The target was bacterial V-type ATP synthase subunit F.

Target sequence: MKIFCISDNIDTNIGLRLAGVDGIVVHEREEVLKAIEEARKDKELGILIITRKLAQLVPEVIDELKLSASLPLVVEIPDRHLKKDEDNDYITRYVRDSIGIKV

Starting antibody Fv, numbered sequentially along each chain: VH: QVQLVQSGAEVKKPGASVKVSCKASGYTFTNDFMHWVRQAPGQGLEWMGYIYPGGGITKYAQNFQDRVTMTRDTSISTAYMELSRLRSDDTAVYYCARLLGLTSRDENNYWGQGTTVTVSS VL: DIVMSQSPSSLSASVGDRVTITCKSSQSLFSLLEKDNALAWYQQKPGKSPKLLIYWADNLKSGVPDRFSGSGSGTDFTLTISSLQPEDFATYYCQQYRVGITFGQGTKLEIK

The two are predicted to dock like this:
Amino acid sequence: MKIFCISDNIDTNIGLRLAGVDGIVVHEREEVLKAIEEARKDKELGILIITRKLAQLVPEVIDELKLSASLPLVVEIPDRHLKKDEDNDYITRYVRDSIGIKV
Amino acid sequence: QVQLVQSGAEVKKPGASVKVSCKASGYTFTNDFMHWVRQAPGQGLEWMGYIYPGGGITKYAQNFQDRVTMTRDTSISTAYMELSRLRSDDTAVYYCARLLGLTSRDENNYWGQGTTVTVSS
Amino acid sequence: DIVMSQSPSSLSASVGDRVTITCKSSQSLFSLLEKDNALAWYQQKPGKSPKLLIYWADNLKSGVPDRFSGSGSGTDFTLTISSLQPEDFATYYCQQYRVGITFGQGTKLEIK
């Protein structure tokens, strides 16, 4: 099952890429829409991870994805930066706990 | 030849549970959502929820969240819907179905034959 | 939840009549992702499972007679049967699939 991450910060992207999850860093509504559109072209994509800050830029689209019976399944994660005293697997652990999938 | 074949009719008493099965063939069971829809006598269609068999992820209609459980067995390509604490107004025909979703740009739509569940004292 | 309202609830008509059934949604069915209206029409005969007639508001399913057509956008949608036939006696449902799944309450069509 393929996973892709759309985040608004490099720390989230780096953390998930270290766990083998591809992603993109974007900041504006139009970039989020484009990223979602491009991600959905991959028919093997099962899970789309998006930070809550970016989800709030496109609430109507997130509602369609979350509530529609279609892939990918959407997981919103908190918008967090890696801290000096946090390890890189914090974000990976959050995703695992939220959706019950080992990454 | 996509085919959805459901288990037979059930007669239950109030307070019991019913588990309806839906065996799928003619496509890859884990690649599409399976919906459950019911229809009380003389009434319209009521969506109950779905399961995505590939991961077992479910979403239930609000009216059923407390009483419905949808499961699957991928080894036999079979989906299940269990409704607990049955009441007389749960008397209905229960369908499994593949319904259109947002990625559906074709006309594929398939329904099981329906399972009549009668709840009476 | 998107609420779907059909009109009329029932009607009687003669063979050869033009029949129009309407469906209104509480929110737009125009998907921003798919750039189309996520609305389907079904026919259901007594004792049978529903059959898909129309998808994405105006696309006729293959094998469905061309006397059936769909139109509308946004929140207002119409199913039209241009020349009613005896086999068209059925109940008709609209269904949205933009956000979750919701069915209209149905329109029972009786043929005189």
């Amino acid at each position: 099952m393929k996973i892709f991450c759309i985040s608004d910060n490099i720390d989230t992207n780096i953390g998930l890429r270290l766990a083998g999850v591809d992603g993109i860093v974007v900041h504006e509504r139009e970039e989020v829409l484009k990223a979602i559109e491009e991600a959905r072209k991959d028919k093997e994509l099962g899970i789309l991870i998006i930070t809550r800050k970016l989800a709030q830029l496109v609430p109507e689209v997130i509602d369609e994805l979350k509530l529609s019976a279609s892939l990918p399944l959407v997981v919103e994660i908190p918008d967090r930066h890696l801290k000096k005293d946090e390890d890189n697997d914090y974000i990976t652990r959050y995703v695992r706990d939220s959706i019950g999938i080992k990454v | 030849q996509v085919q959805l074949v459901q288990s037979g009719a059930e007669v239950k008493k109030p307070g019991a549970s019913v588990k309806v099965s839906c065996k799928a063939s003619g496509y890859t069971f884990t690649n599409d959502f399976m919906h459950w829809v019911r229809q009380a006598p003389g009434q319209g269609l009521e969506w109950m929820g779905y399961i995505y068999p590939g991961g077992g992820i479910t979403k239930y209609a609000q009216n059923f969240q407390d009483r419905v459980t949808m499961t699957r067995d991928t080894s036999i390509s079979t989906a299940y819907m269990e409704l607990s604490r049955l009441r007389s107004d749960d008397t209905a025909v229960y369908y499994c179905a593949r319904l259109l979703g947002l990625t559906s740009r074709d006309e594929n739509n398939y329904w099981g034959q329906g399972t009549t569940v009668t709840v009476s004292s | 939840d998107i609420v779907m309202s059909q009109s009329p609830s029932s009607l009687s008509a003669s063979v050869g009549d033009r029949v129009t059934i309407t469906c209104k949604s509480s929110q737009s069915l125009f998907s921003l992702l798919e750039k189309d209206n996520a609305l389907a029409w079904y026919q259901q005969k007594p004792g049978k499972s529903p059959k898909l007639l129309i998808y994405w508001a105006d696309n006729l399913k293959s094998g469905v007679p061309d006397r059936f057509s769909g139109s509308g956008s946004g929140t207002d949608f119409t199913l039209t049967i241009s020349s009613l036939q005896p086999e068209d006696f059925a109940t008709y449902y609209c269904q949205q699939y933009r956000v979750g799944i919701t069915f209209g309450q149905g329109t029972k069509l009786e043929i005189k």

All structures and binding outcomes described here came from computation rather than experiment.

The first variant carried light Ser31Tyr, in CDR-L1, where the serine had formed a hydrogen bond with target Glu64. Relative to the starting design, the substitution sharply reduced predicted binding. The variant could not be placed on the target with confidence, so its contacts were unknown. A bulky ring probably could not reproduce the close hydrogen bond of the small serine. The starting design remained the current lead.

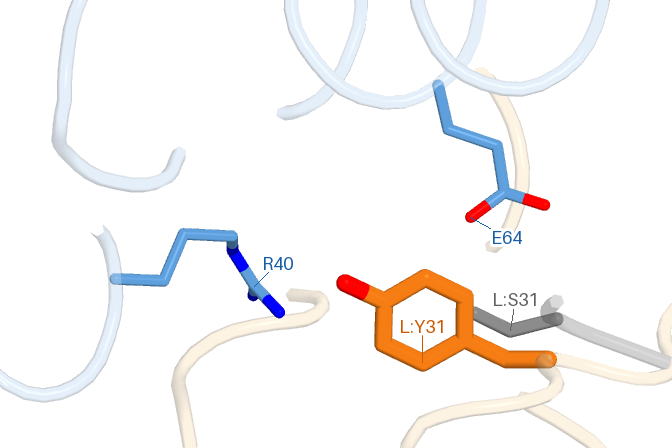
Light Ser31Tyr is overlaid on the earlier design's pose, with the old side chain in gray, the new one in orange and target Arg40 and Glu64 in blue. The close-ups each come from a single predicted structure, whose polar contacts are dashed; the text counts only contacts that most of the models share.

Light Arg98Gly, in CDR-L3, replaced an arginine that lay against target Glu64 and formed a salt bridge with it. Next to the current lead, this variant was predicted to bind worse, and it was dropped. No reliable model of the complex emerged. Glycine offers neither charge nor side-chain packing, so the acidic Glu64 had likely lost a useful partner.

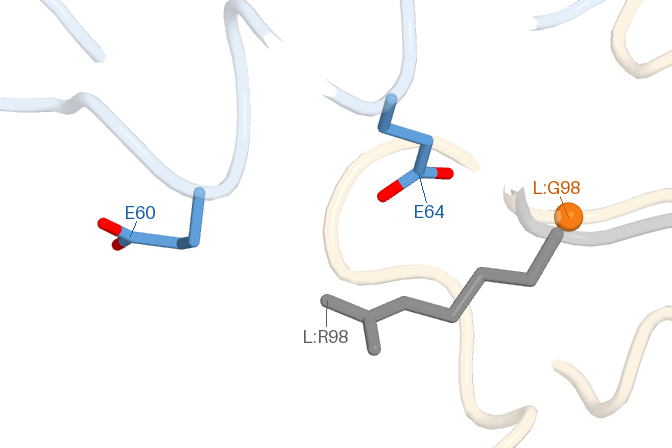
Light Arg98Gly is shown with target Glu60 and Glu64.

Light Glu34Met changed a CDR-L1 glutamate that had a salt bridge with target Arg40. The model indicated a stronger interface, and the variant became the current lead. Methionine packed against Arg40, while heavy Leu102 and Thr103 gained hydrogen bonds to target Ser70. Light Leu32 lost its contact with target Val61 and its backbone hydrogen bond to target Glu64. Arginine has a hydrocarbon stem that can suit a flexible nonpolar neighbor, although the benefit may also have come from the adjustment in CDR-H3.

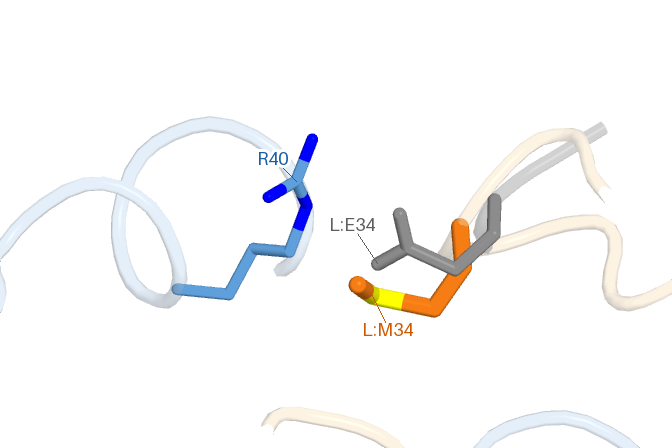
Light Glu34Met is shown beside target Arg40.

Heavy Leu102Glu altered a CDR-H3 leucine that rested against target Glu64 and Ser68, with backbone hydrogen bonds to Ser68 and Ser70. Under this substitution, predicted affinity moved steeply downward, and the leucine was kept. The variant had no dependable binding pose. Putting a carboxylate beside target Glu64 plausibly introduced charge repulsion while removing nonpolar packing.

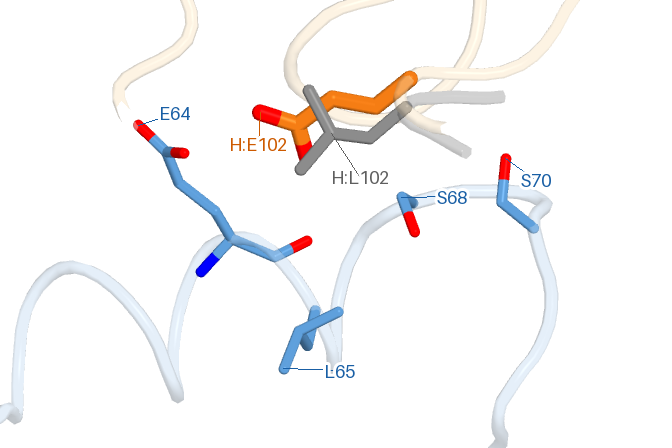
Heavy Leu102Glu is shown with target Glu64, Leu65, Ser68 and Ser70.

Heavy Phe33Gln, in CDR-H1, replaced a ring that touched target Ala69, Ser70, Leu71 and Leu73. With glutamine, computed affinity stayed about where it was, and the current lead was unchanged. The new side chain reached only Ser70 and Leu71, and CDR-H3 lost hydrogen bonds to target Ser68 and Ser70. Gains elsewhere may have compensated: heavy Tyr52 met target Gly46, and light Leu32 and Leu33 made backbone hydrogen bonds to target Glu64.

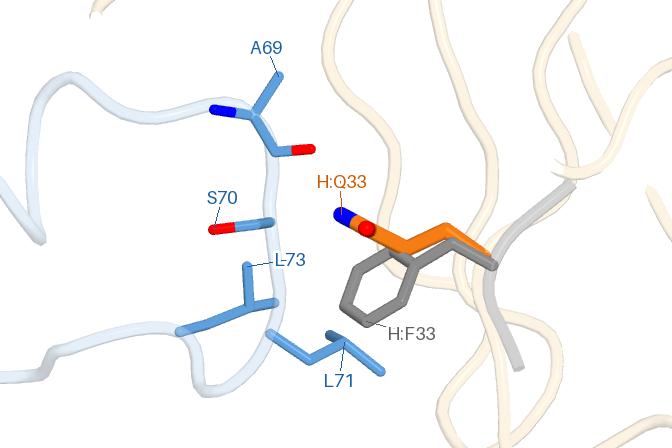
Heavy Phe33Gln is shown with target Ala69, Ser70, Leu71 and Leu73, with the earlier binder overlaid on the new pose.

Heavy Thr103Leu changed a CDR-H3 threonine that was hydrogen-bonded to target Ser70 and to the backbone of target Leu71. Its effect was to reduce predicted binding relative to the current lead, so it was set aside. Leucine kept a backbone hydrogen bond to Ser70 and packed against target Arg40, Leu65 and Pro72. That extra packing apparently did not repay the loss of the threonine hydroxyl and its bonds to the target loop.

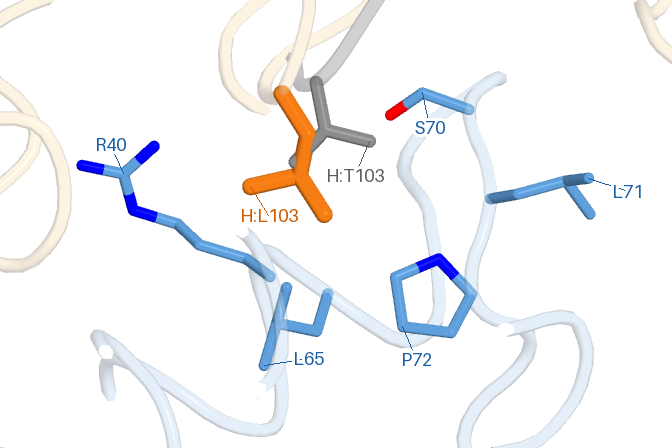
Heavy Thr103Leu is shown among target Arg40, Leu65, Ser70, Leu71 and Pro72.

Heavy Phe33Tyr added a hydroxyl to the ring lying against target Ala69, Ser70, Leu71 and Leu73. Next to the current lead, the variant was predicted to bind far worse and was not carried forward. Tyrosine retained Ala69 and Ser70 but lost the target leucines, and CDR-H3 lost hydrogen bonds to target Ser68 and Ser70. Glutamine had been tolerated here, so the added length of a rigid side chain seemed a likelier cause than polarity alone.

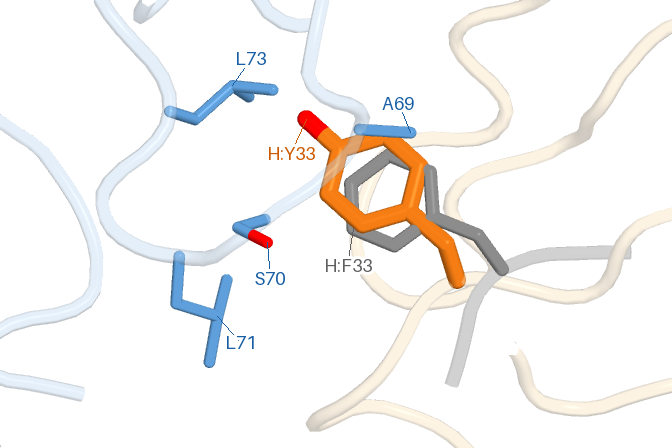
Heavy Phe33Tyr is shown with target Ala69, Ser70, Leu71 and Leu73.

Light Ser31Asn put an amide in place of the hydroxyl that bonded to target Glu64. The model indicated a much weaker interface, and serine stayed. The pose was too uncertain for contacts to be assigned. Asparagine can also donate hydrogen bonds, which suggested that this position depended on the particular size and geometry of serine.

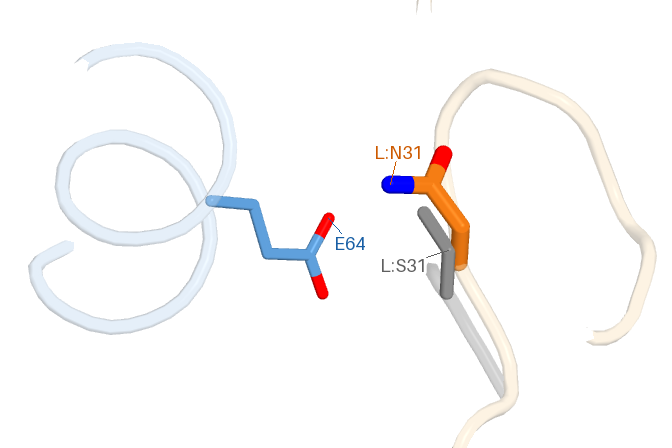
Light Ser31Asn is overlaid on the earlier design's pose beside target Glu64.

Heavy Gly101Ser added a side chain to a CDR-H3 residue that only grazed target Ser68, Ala69 and Ser70. Predicted affinity moved upward, making this variant the current lead. Serine itself just brushed Ala69 and Ser70. Heavy Thr103 gained packing against target Arg40 and Ser70, while backbone hydrogen bonds from CDR-H3 to target Ser68 and Ser70 disappeared. These contacts did not clearly explain the gain, though replacing a flexible glycine may have favored a useful loop shape.

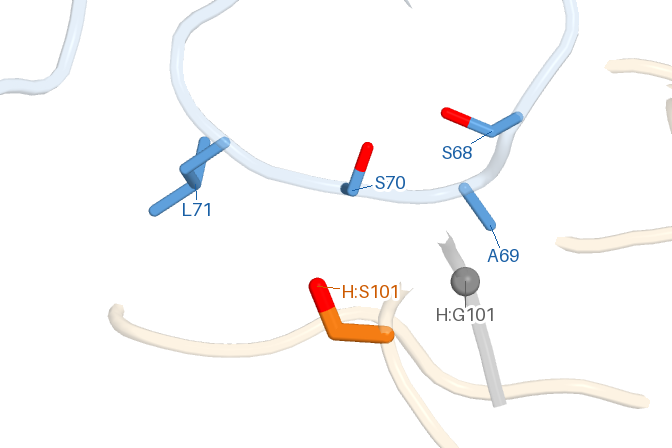
Heavy Gly101Ser is shown with target Ser68, Ala69, Ser70 and Leu71.

Heavy Gly55Ala, in CDR-H2, changed a residue in faint contact with target Gly100 and Ile101. With alanine, expected affinity stayed roughly level, and the substitution was not adopted. Alanine only skimmed Ile101, and light Leu32 regained its backbone hydrogen bond to target Glu64. A methyl group at this edge of the interface probably buried too little surface to matter.

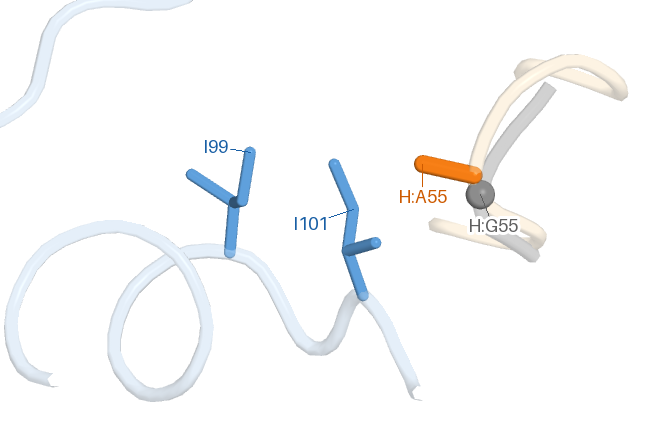
Heavy Gly55Ala is shown near target Ile99 and Ile101.

Heavy Leu102Ile exchanged the leucine lying against target Glu64 and Ser68 for its isomer. Relative to the current lead, this reduced modelled binding, so leucine was retained. Isoleucine touched Ser68 but no longer Glu64, and the main-chain hydrogen bond between light Gly100 and target Leu67 was lost. Branching closer to the backbone likely fitted less well, despite the similar hydrophobicity.

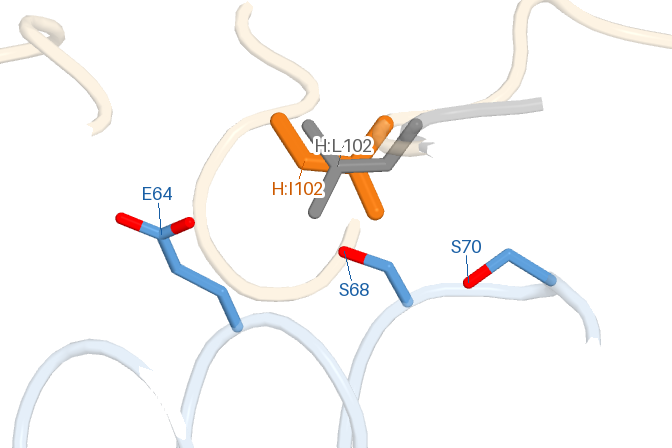
Heavy Leu102Ile is shown with target Glu64, Ser68 and Ser70.

Heavy Phe33Leu replaced the ring that, in the current lead, contacted target Ala69, Ser70 and Leu71. This variant was predicted to bind better and took over as the current lead. Leucine preserved those contacts, while heavy Asn31, Tyr52 and Ile57 gained packing against target Glu44, Gly46 and Leu73, respectively. CDR-L1 gave up contacts with target Ile36 and Glu37, including a salt bridge from light Lys35. A smaller side chain that was still nonpolar may have let the heavy chain settle more closely.

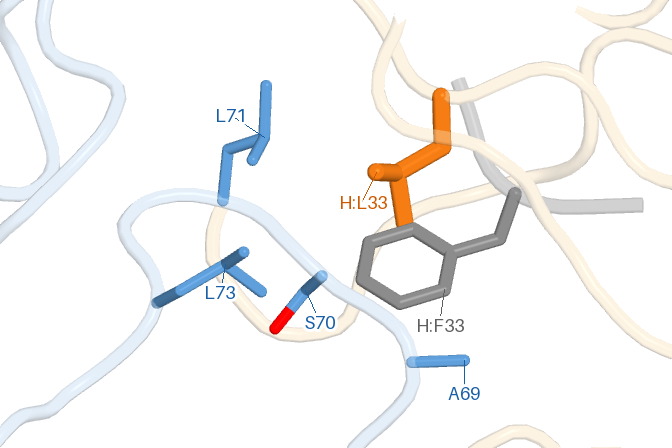
Heavy Phe33Leu is shown with target Ala69, Ser70, Leu71 and Leu73.

Light Ser31His placed an imidazole ring where serine had hydrogen-bonded to target Glu64. In the model, this weakened the interface, and the current lead stood. Histidine and light Leu32 both packed against Glu64, but the serine's hydrogen bond was gone. Heavy Asn31, Ile57 and Leu102 also lost contact with target Glu44, Ile101 and Glu64, respectively. As with tyrosine and asparagine, a larger residue seemed unable to stand in for the small hydroxyl.

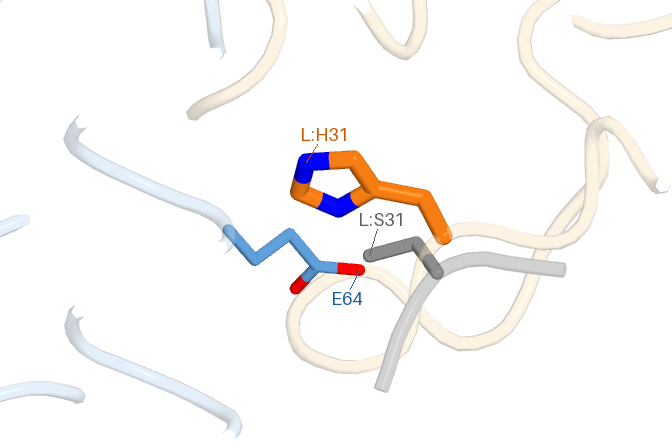
Light Ser31His is shown beside target Glu64.

Heavy Gly55Phe introduced a ring at the CDR-H2 glycine, which by then lightly touched target Met1 and Ile101. Predicted affinity hardly moved, and glycine was kept. Phenylalanine packed against target Met1, Ile3, Ile47 and Ile101, and heavy Thr30 replaced heavy Tyr52 as a contact of Met1. The contacts did not explain why this extra hydrophobic packing brought no clear benefit.

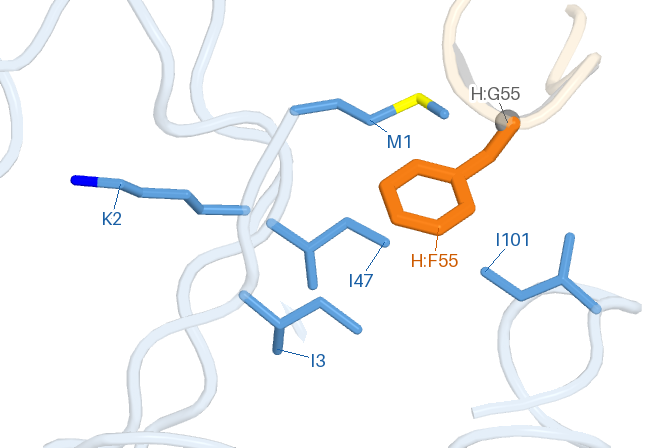
Heavy Gly55Phe is shown among target Met1, Lys2, Ile3, Ile47 and Ile101.

Heavy Tyr52Phe removed the hydroxyl from a CDR-H2 ring that lay against target Met1, Gly46, Leu71 and Leu73. With this substitution, computed affinity stayed about where it was, and tyrosine was retained. Phenylalanine touched the same residues, although heavy Asn31 lost contact with target Glu44. The ring therefore appeared to do most of the work at this position.

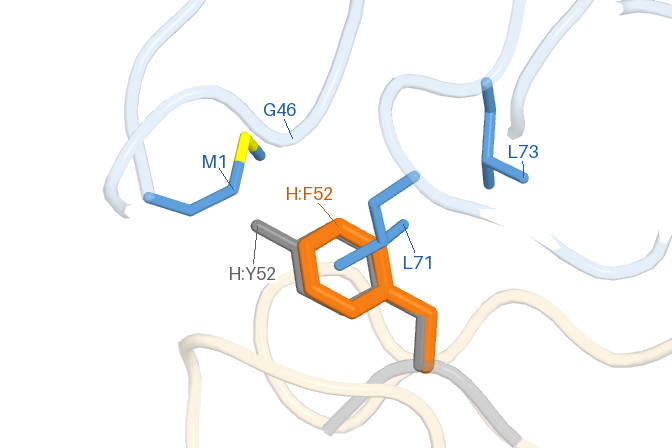
Heavy Tyr52Phe is shown with target Met1, Gly46, Leu71 and Leu73.

The best design overall combined light Glu34Met, heavy Gly101Ser and heavy Phe33Leu. It was predicted to bind far better than the starting design, and its interface was modelled with confidence.

Final sequence: VH: QVQLVQSGAEVKKPGASVKVSCKASGYTFTNDLMHWVRQAPGQGLEWMGYIYPGGGITKYAQNFQDRVTMTRDTSISTAYMELSRLRSDDTAVYYCARLLSLTSRDENNYWGQGTTVTVSS VL: DIVMSQSPSSLSASVGDRVTITCKSSQSLFSLLMKDNALAWYQQKPGKSPKLLIYWADNLKSGVPDRFSGSGSGTDFTLTISSLQPEDFATYYCQQYRVGITFGQGTKLEIK

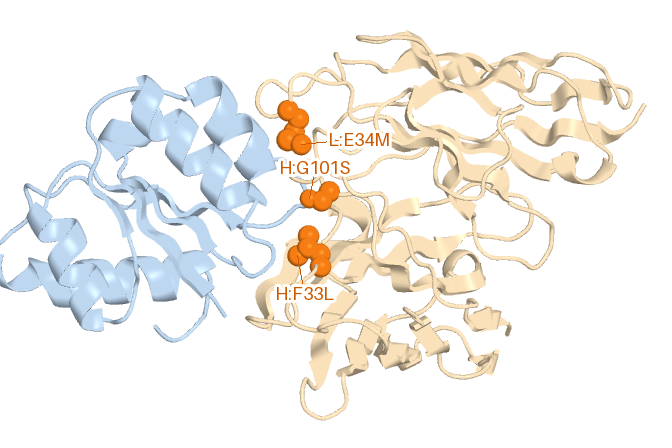
The whole final complex is shown with the target in pale blue, the binder in pale orange and the side chains that differ from the start as orange spheres.

Taken together, the predictions favored a binder that surrounded target Glu64, on its helix, with a small hydroxyl at light Ser31, a positive charge at light Arg98 and the nonpolar shape of heavy Leu102. Beside target Arg40, methionine at light position 34 was preferred to a glutamate salt bridge. Along the target loop from Ser68 to Leu71, they favored leucine at heavy position 33, serine at heavy position 101 and a hydrogen-bonding threonine at heavy position 103. Either tyrosine or phenylalanine served at heavy position 52, against target Leu71 and Leu73. The final model also included packing by light Leu32, light Leu33 and heavy Ile57, and a salt bridge from heavy Asp106 to target Lys43, though no variant tested these positions.

The predictions argued against enlarging light Ser31, stripping the side chain from light Arg98, placing an acid or isoleucine at heavy position 102, and using leucine at heavy position 103 or tyrosine at heavy position 33. Added bulk at heavy position 55 was tolerated without clear gain, so a close fit around target Glu64 and the adjoining loop appeared to matter more than extra contact at the edge.